A glycine in a surface loop marks this site on toxin ParE1/3/4 from Hyphomicrobiales. With no side chain in the way, its backbone lies open to hydrogen bonds from the binder, a nanobody that also covers a neighbouring helical face.

The target sequence is: MRHIRWSTAAEADFDEIITFIAAANHVAAEKIEQLIEDRVDRLRDFPNLGRIGKPENTRELLIIGTPYFAVYILDSDPLVLRILHGAQRWPPTDPE

The starting nanobody is: EVQLVESGGGLVQAGGSLRLSCVASGIEEPPIFMAWYRQPPGNERDWVATILGSLIMYADSVKGRFTVSRDNAKNTLYLQMNSLEPEDTATYYCWDQENEIWGQGTLVTVSS

The predicted pose of the binder on its target:
């Protein structure tokens, strides 16, 4: 059975996003928090759900309905590396 | 069956305005969690805006120019687009998060 692992950076990203939204709207923050968790949890059964990412061996899971996406790798279990806003550059070099 | 139909697209000169509509049918009232996306020719769909209850978020590229609103009596989500630029050229889609469905899209072409 697959376990979803989160890097320290991904946990910090997620907390920052939810804290930002909660400052304006606690109900929306709860719904978006649950949405992100539910989308990431789908990787347990569908580890290839995310599109192939730009860095080698990464995938990107879009959190449709929001500007966010999860960057993850597939080891024996999915490992979430980051939760990023679509306007943020990833990888941290310039393809713009 | 729940369906989303976008309309209001067309050809407009740079600096112009358009108002897009997304009509939801097969439901009693518009879903509270919806979004607008756009797909430029030859590119992937990009996030434009999200509405979730009273929360509205906009992509940086459209802040101050685009406004989301809705009319619950008509089950319609709107996107008011002002100060249009050629880079806004795309097919615009609405997304219903609750039902996980897309509309068919409406084409916006901004000429300079």
């Amino acid at each position: 059975m697959r376990h979803i692992r989160w890097s320290t950076a991904a946990e910090a990203d997620f907390d920052e996003i939810i804290t930002f939204i909660a400052a304006a709207n606690h109900v929306a923050a709860e719904k978006i928090e649950q949405l992100i968790e539910d989308r990431v949890d789908r990787l347990r059964d569908f580890p290839n759900l995310g599109r192939i990412g730009k860095p080698e061996n990464t995938r990107e899971l879009l959190i449709i309905g929001t500007p966010y996406f999860a960057v993850y790798i597939l080891d024996s279990d999915p490992l979430v590396l980051r939760i990023l806003h679509g306007a943020q550059r990833w990888p941290p070099t310039d393809p713009e | 069956e729940v369906q989303l139909v976008e309309s209001g697209g067309g050809l407009v000169q740079a600096g112009g305005s358009l108002r897009l509509s997304c009509v939801a049918s097969g439901i009693e009232e518009p879903p509270i969690f919806m979004a607008w996306y756009r797909q430029p020719p030859g590119n992937e769909r990009d996030w434009v805006a999200t509405i979730l209850g009273s929360l509205i978020m906009y992509a940086d590229s459209v802040k101050g120019r685009f406004t989301v609103s809705r009319d619950n009596a008509k089950n319609t989500l709107y996107l008011q687009m002002n100060s249009l630029e050629p880079e806004d050229t795309a097919t615009y889609y609405c997304w219903d998060q609750e039902n996980e469905i897309w509309g068919q899209g409406t084409l916006v072409t901004v000429s300079s």

Every structure here, and every gain, loss or tie, is a computed estimate rather than a measurement. Numbering runs sequentially along each chain, with no antibody scheme. Mutations are always in the nanobody, and each step is made on, and compared with, the best design so far, called the template.

Glu28 in CDR1 has no steady contact, Leu52 in CDR2 rests on the target's Ala28, Lys31 and Ile32, and Gln97 in CDR3 touches its Leu35. Is Glu28Thr/Leu52Val/Gln97Asn likely to hurt the interaction? No, it is predicted to help, and this variant becomes the template. Thr28 stays out of contact, Val52 keeps the same partners, and Asn97 adds a hydrogen bond to the target's Arg39. The binder's Phe33 and Tyr37 also gain packing. Shorter side chains may let the surfaces settle closer, but no single mutation can be credited.

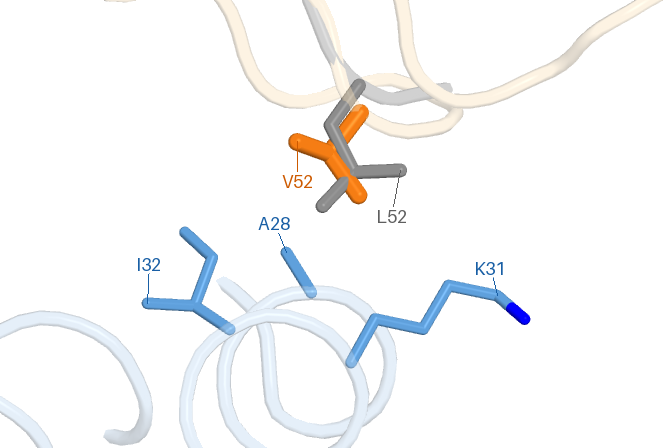
Leu52Val beside the target's Ala28, Lys31 and Ile32, with the old side chain gray, the new one orange and target residues blue. Only one of the repeated predictions is pictured each time, with dashes for its possible hydrogen bonds; the text counts only contacts that most of the models share.

Leu55 in CDR2 lies against the target's Asn25 and Ala28. Does Leu55Ile compromise binding? Yes, severely in the prediction, and the template stays. No reliable complex emerges. Isoleucine is as hydrophobic as leucine but branches next to the backbone, a shape that may fit poorly here.

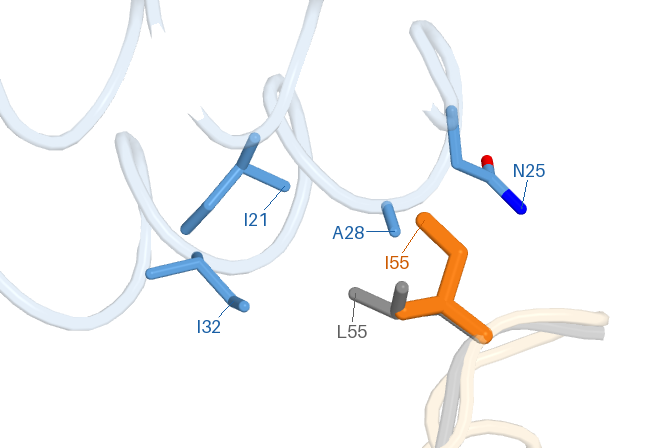
Leu55Ile overlaid on the earlier pose, with the target's Ile21, Asn25, Ala28 and Ile32.

Ala35 in CDR1 touches the target's loop glycine, Gly65, Thr50 in CDR2 hydrogen-bonds to its backbone, and Glu100 in CDR3 forms salt bridges with the target's Arg39 and Arg42. Will the target be bound less tightly after Ala35Ser/Thr50Tyr/Glu100Ala? Yes, far less tightly by prediction, so the variant is dropped. Its placement is uncertain. Tyrosine could crowd the loop and alanine cannot pair with arginine, but the effects cannot be separated.

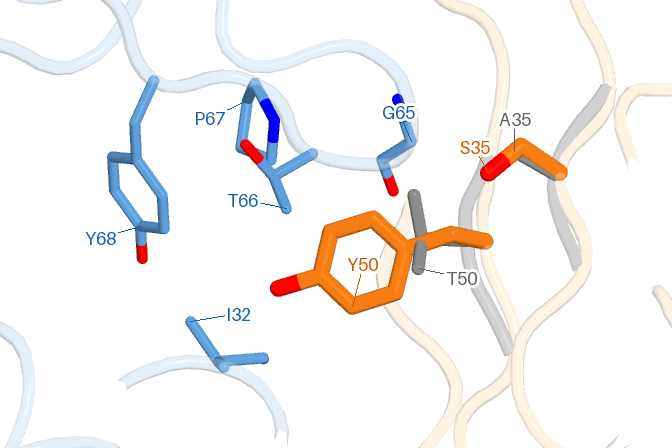
Thr50Tyr and Ala35Ser overlaid on the earlier pose, near the target's Gly65, Thr66, Pro67 and Tyr68.

Leu55 still covers the target's Asn25 and Ala28. Where does Leu55Thr land relative to the template? Far below it in the prediction, and it is set aside. The model finds no convincing way to dock it. Threonine shares isoleucine's early branch and offers less nonpolar surface, both plausible handicaps.

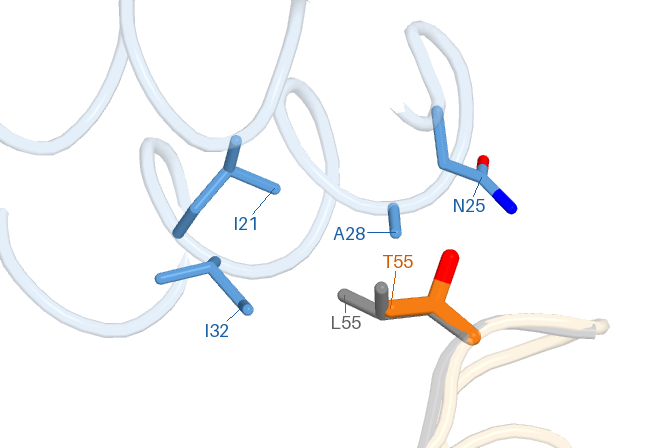
Leu55Thr overlaid on the earlier pose, with the target's Ile21, Asn25, Ala28 and Ile32.

Ser54 in CDR2 hydrogen-bonds to the target's Asn25. Is Ser54Ala likely to weaken the interaction? No, predicted binding stays about the same, and the template is unchanged. Alanine has no hydroxyl and only grazes Asn25, so that bond seems to be worth little, as often happens where water can replace a partner.

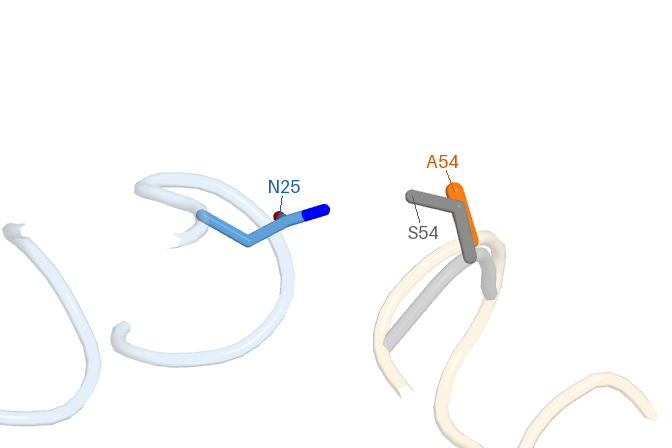
Ser54Ala next to the target's Asn25.

Val52 sits on the target's Ala28, Lys31 and Ile32, Ser54 bonds to its Asn25, and Glu100 pairs with its Arg39 and Arg42. Can you tell me if Val52Leu/Ser54Gly/Glu100Lys compromises binding? It does, heavily in the model, and it is discarded. No trustworthy arrangement is found. Lysine facing arginines suggests charge repulsion, although the restored leucine and the flexible glycine may contribute.

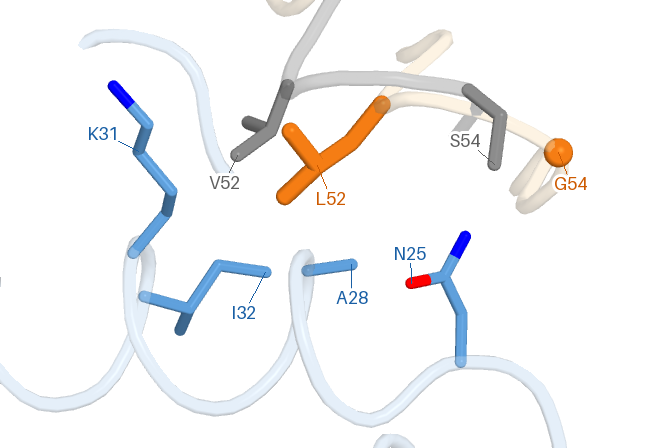
Val52Leu and Ser54Gly with the target's Asn25, Ala28, Lys31 and Ile32.

Ser54 retains its hydrogen bond to the target's Asn25. Will the target be held less tightly after Ser54Asp? No, more tightly according to the prediction, and this is the new template. Asp54 only brushes Asn25, and the binder's Phe33 loses its contact with the target's Gly65. The contacts do not explain the gain.

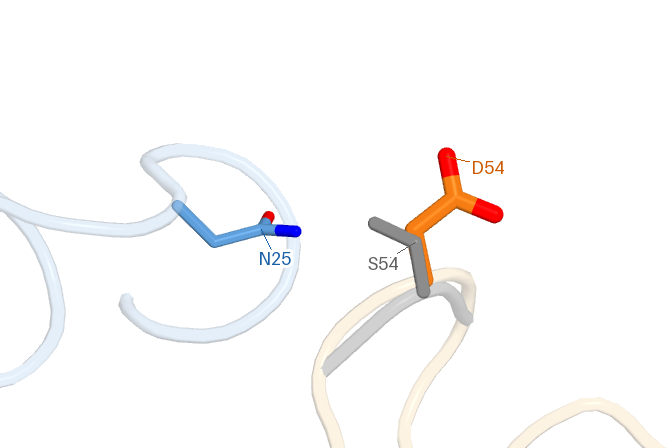
Ser54Asp next to the target's Asn25.

Ala35 meets the target's Gly65, Val52 its Ala28, Lys31 and Ile32, and Trp95 in CDR3 its Ile64. Where does Ala35Ser/Val52Ala/Trp95Leu land? Far below the template by prediction, so it goes no further. The complex cannot be modelled with confidence. Shrinking valine and tryptophan while making alanine polar probably strips away hydrophobic packing, though each share is unknown.

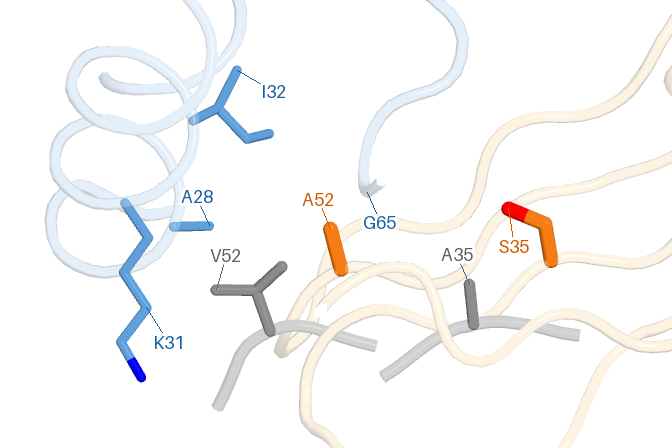
Val52Ala and Ala35Ser with the target's Ala28, Lys31, Ile32 and Gly65.

With Asp54 now beside it, Leu55 still leans on the target's Asn25 and Ala28. Is Leu55Ile likely to hurt in this setting? Yes, the predicted loss is again large, and leucine stays. This time there is a pose, with Ile55 touching the target's Ala24, Asn25 and Ala28. The contacts do not account for the loss, but strain from branching near the backbone might.

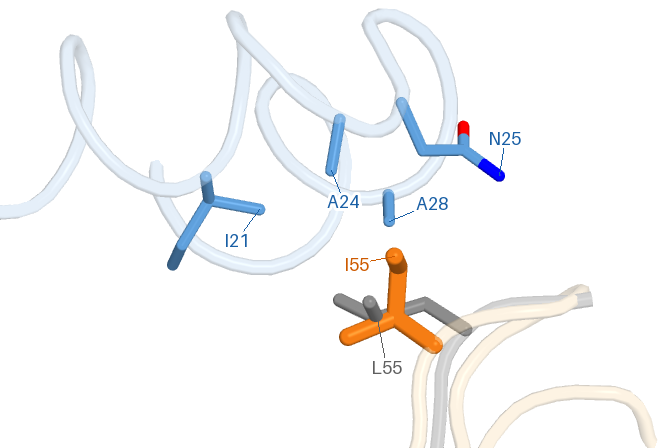
Leu55Ile with the target's Ile21, Ala24, Asn25 and Ala28.

Phe33 in CDR1 spreads over the target's helix at Lys31, Ile32 and Leu35. Does Phe33Lys compromise binding? Yes, predicted binding falls sharply, and the mutation is rejected. The nanobody no longer docks reliably. A positive charge probably makes a poor replacement for a ring on this largely hydrophobic patch, especially beside the target's own lysine.

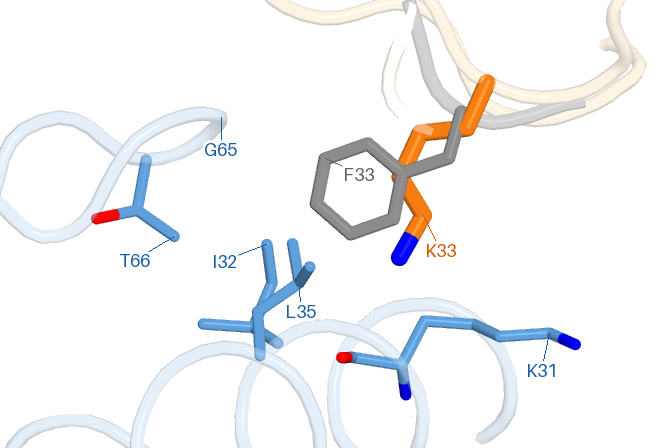
Phe33Lys with the target's Lys31, Ile32, Leu35, Gly65 and Thr66.

Glu100 is salt-bridged to the target's Arg39 and Arg42. Will the target be bound less tightly after Glu100Gln? Yes, much less tightly in the model, so glutamate is kept. Gln100 makes no lasting contact, and the binder's Asn97 loses its bond to Arg39, although Phe33 regains the target's Gly65. Glutamine is nearly the same size as glutamate, which points to the negative charge as what matters.

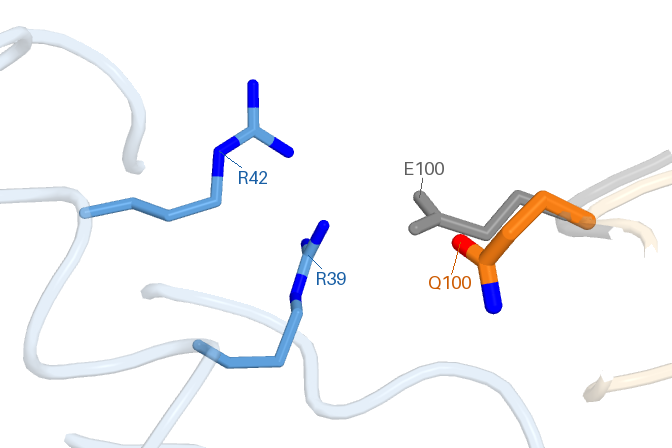
Glu100Gln facing the target's Arg39 and Arg42.

Asn97 touches the target's Leu35 and hydrogen-bonds to its Arg39. Where does Asn97Phe land relative to the template? Far below it in the prediction, and it is left behind. No dependable pose results. A bulky ring with no hydrogen-bonding group may be ill suited to this polar edge of the helix.

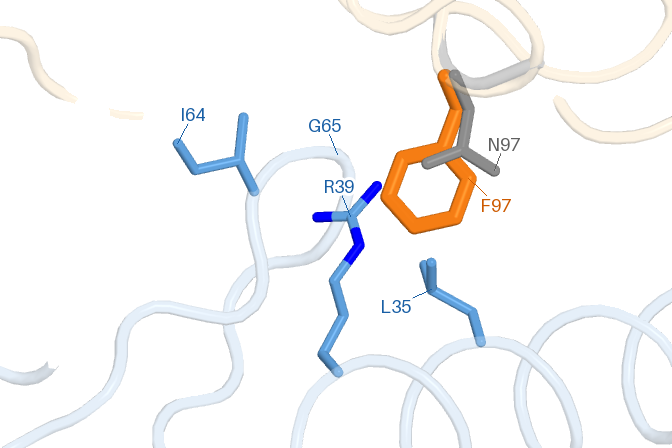
Asn97Phe overlaid on the earlier pose, with the target's Leu35, Arg39, Ile64 and Gly65.

Asp54 makes only glancing contact with the target's Asn25. Is Asp54Leu likely to hurt the interaction? Yes, it is predicted to, and aspartate stays. Leu54 is just as loosely engaged, while the binder's Tyr37 adds packing on the target's Gly65. Since aspartate also outdoes serine, and alanine merely matches serine, its charge may help in a way the contacts do not show.

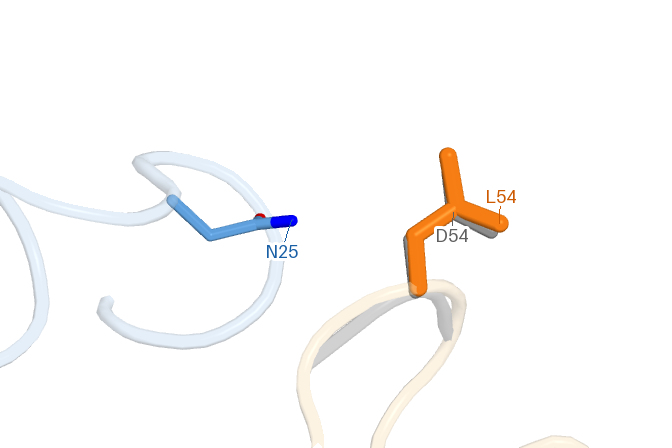
Asp54Leu next to the target's Asn25.

Leu55 contacts the target's Asn25 and Ala28. Can you tell me if Leu55Phe compromises binding? It doesn't; predicted binding strengthens, and this becomes the template. Phe55 keeps both partners and extends to the target's Ile21 and Ala24. Like leucine, it is unbranched next to the backbone, and its broad ring probably covers more of the shallow surface left by the small alanines.

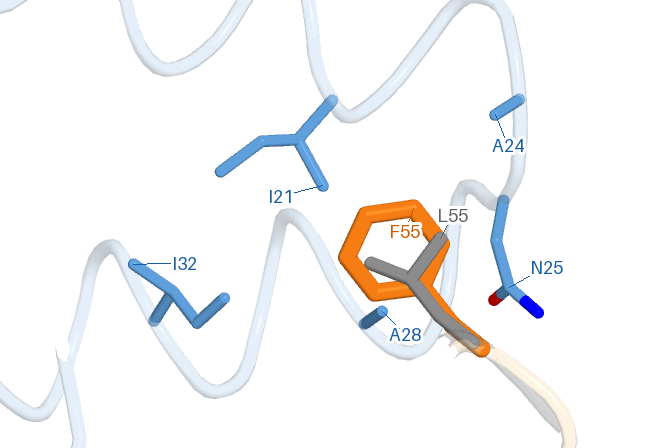
Leu55Phe with the target's Ile21, Ala24, Asn25, Ala28 and Ile32.

Gly53 in CDR2 has no steady contact with the target. Will binding be looser after Gly53Asp? No, it is predicted to be about equally tight, and the template stands. Asp53 touches the target's Val27, and both it and Asp54 hydrogen-bond to the target's Asn25. Meanwhile, Tyr37 loses its packing on the target's Ile64 and Asn97 its bond to Arg39, so gains and losses may cancel.

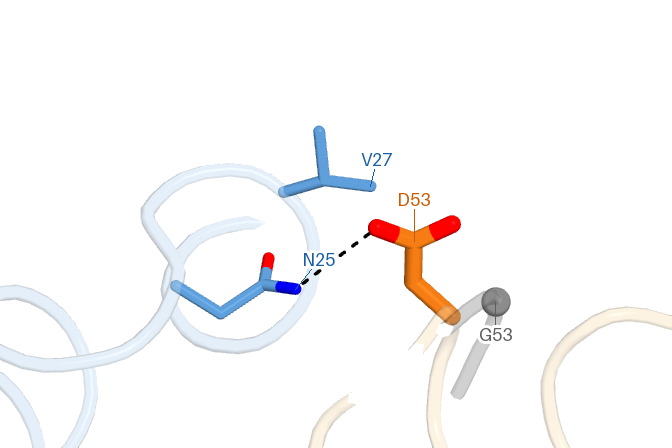
Gly53Asp with the target's Asn25 and Val27.

Phe55 covers the target's Ile21, Ala24, Asn25 and Ala28. Where does Phe55Thr land? Far below the template by prediction, so the ring stays. Thr55 hydrogen-bonds to Asn25 and still touches Ala28, but no longer reaches Ile21 or Ala24. A polar bond apparently cannot make up for a short, branched side chain here.

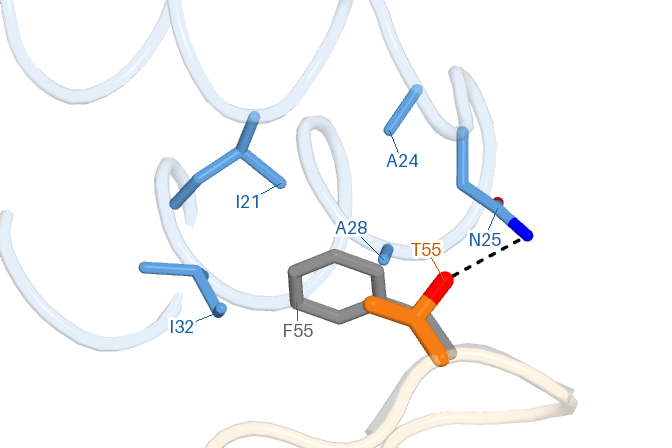
Phe55Thr with the target's Ile21, Ala24, Asn25, Ala28 and Ile32.

Phe55 remains on that patch, from the target's Ile21 to Ala28. Is Phe55Tyr likely to hurt the interaction? No, the prediction is about level, and phenylalanine is retained. Tyr55 has the same partners, though the binder's Tyr37 slips off the target's Ile64. The ring seems to do the work, with the hydroxyl adding nothing evident.

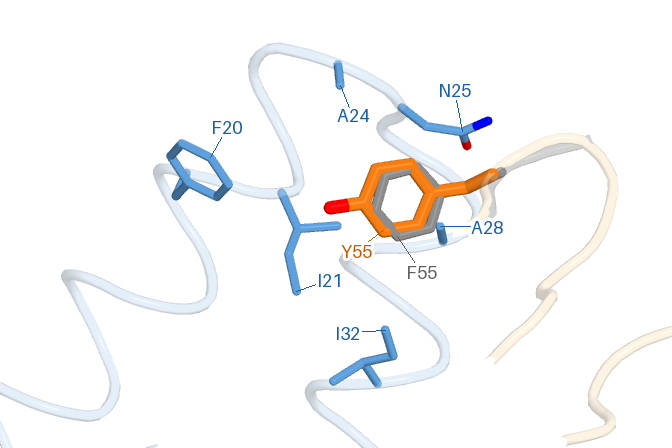
Phe55Tyr with the target's Phe20, Ile21, Ala24, Asn25, Ala28 and Ile32.

Pro31 in CDR1 and Ile56 in CDR2 have no steady contacts, while Asn97 meets the target's Leu35 and Arg39. Does Pro31Leu/Ile56Lys/Asn97Tyr compromise binding? Yes, it is predicted to weaken it, and it is not kept. Leu31 and Lys56 stay out of contact, and Tyr97 keeps Leu35 but bonds to the target's Asp38 instead of Arg39. At the target's loop, Trp95 gains Gly65, Ala35 loses it, and Tyr37 loses a bond to the Thr66 backbone. The larger residue at 97 may shift the nanobody, but the other mutations could too.

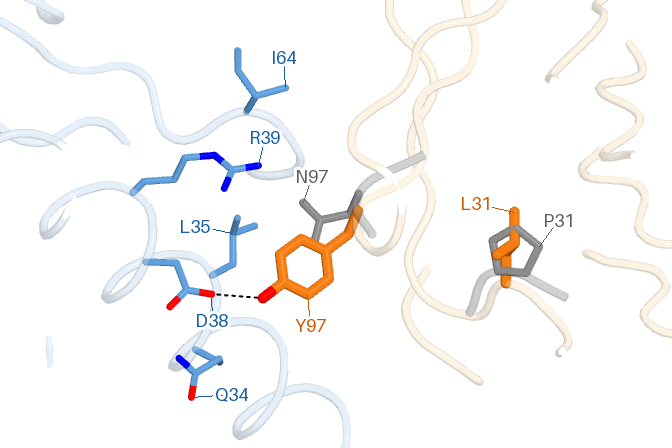
Asn97Tyr and Pro31Leu with the target's Gln34, Leu35, Asp38, Arg39 and Ile64.

The binder's Ile32 in CDR1 touches the target's Lys31, Thr50 bonds to its Gly65 backbone, and Glu100 pairs with its Arg39 and Arg42. Will the target be bound less tightly after Ile32Phe/Thr50Pro/Glu100Asp? Yes, far less tightly in the model, and the template holds. Phe32 adds the target's Val27, Pro50 rests on its Gly65 and Thr66 without the hydrogen bond, and Asp100 hardly reaches Arg42. Contacts around the loop rearrange, and Tyr37 loses its bond to Thr66. The lost polar bonds are a likely cause, though no mutation is isolated.

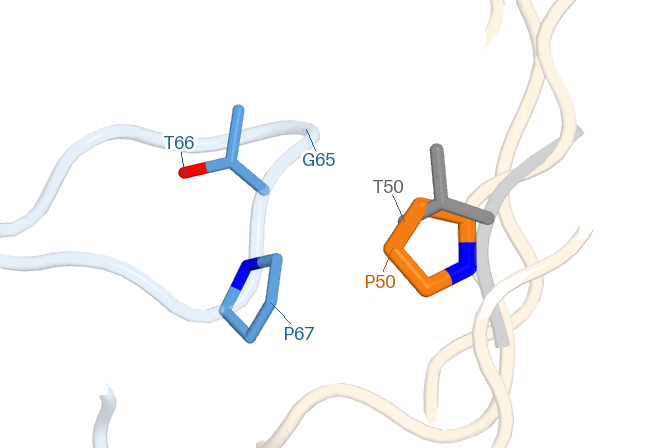
Thr50Pro against the target's Gly65, Thr66 and Pro67.

The best design overall carries Glu28Thr/Leu52Val/Ser54Asp/Leu55Phe/Gln97Asn. It is predicted to bind far better than the start, with a confidently modelled interface.

Its sequence is: EVQLVESGGGLVQAGGSLRLSCVASGITEPPIFMAWYRQPPGNERDWVATIVGDFIMYADSVKGRFTVSRDNAKNTLYLQMNSLEPEDTATYYCWDNENEIWGQGTLVTVSS

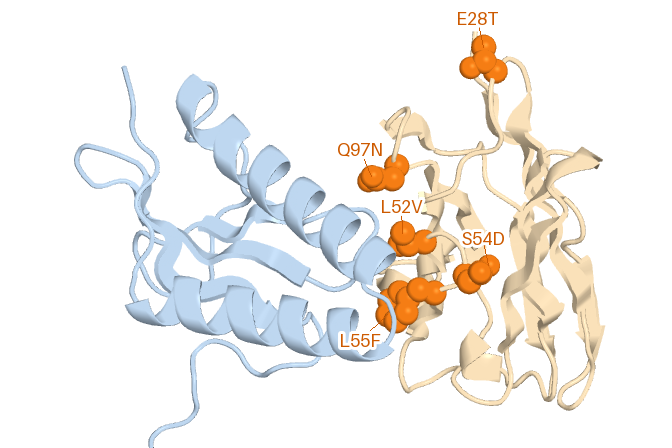
The final complex, with the target pale blue, the binder pale orange and side chains that differ from the start as orange spheres.

What does this target want from a binder? On its helical face, the predictions favor hydrophobic cover: an aromatic ring at binder position 55 over the target's Ile21, Ala24 and Ala28, and Phe33 with Val52 around its Lys31, Ile32 and Leu35. They favor glutamate at 100 for the target's Arg39 and Arg42, a compact polar residue such as Asn97 nearby, and aspartate at 54 for reasons that remain unclear.

At the target's loop, the best model has Tyr37 and Thr50 bonding to the backbone around Gly65, Trp95 and Trp102 on the target's Ile64, and Trp47 and Met57 on its Pro67. The binder's Glu44 also pairs with the target's Arg51. None of these is tested alone.

The predictions argue against isoleucine or threonine at 55, lysine at 33, phenylalanine at 97, leucine at 54 and removing the charge at 100. Extra hydrogen bonds to the target's Asn25 bring no evident benefit.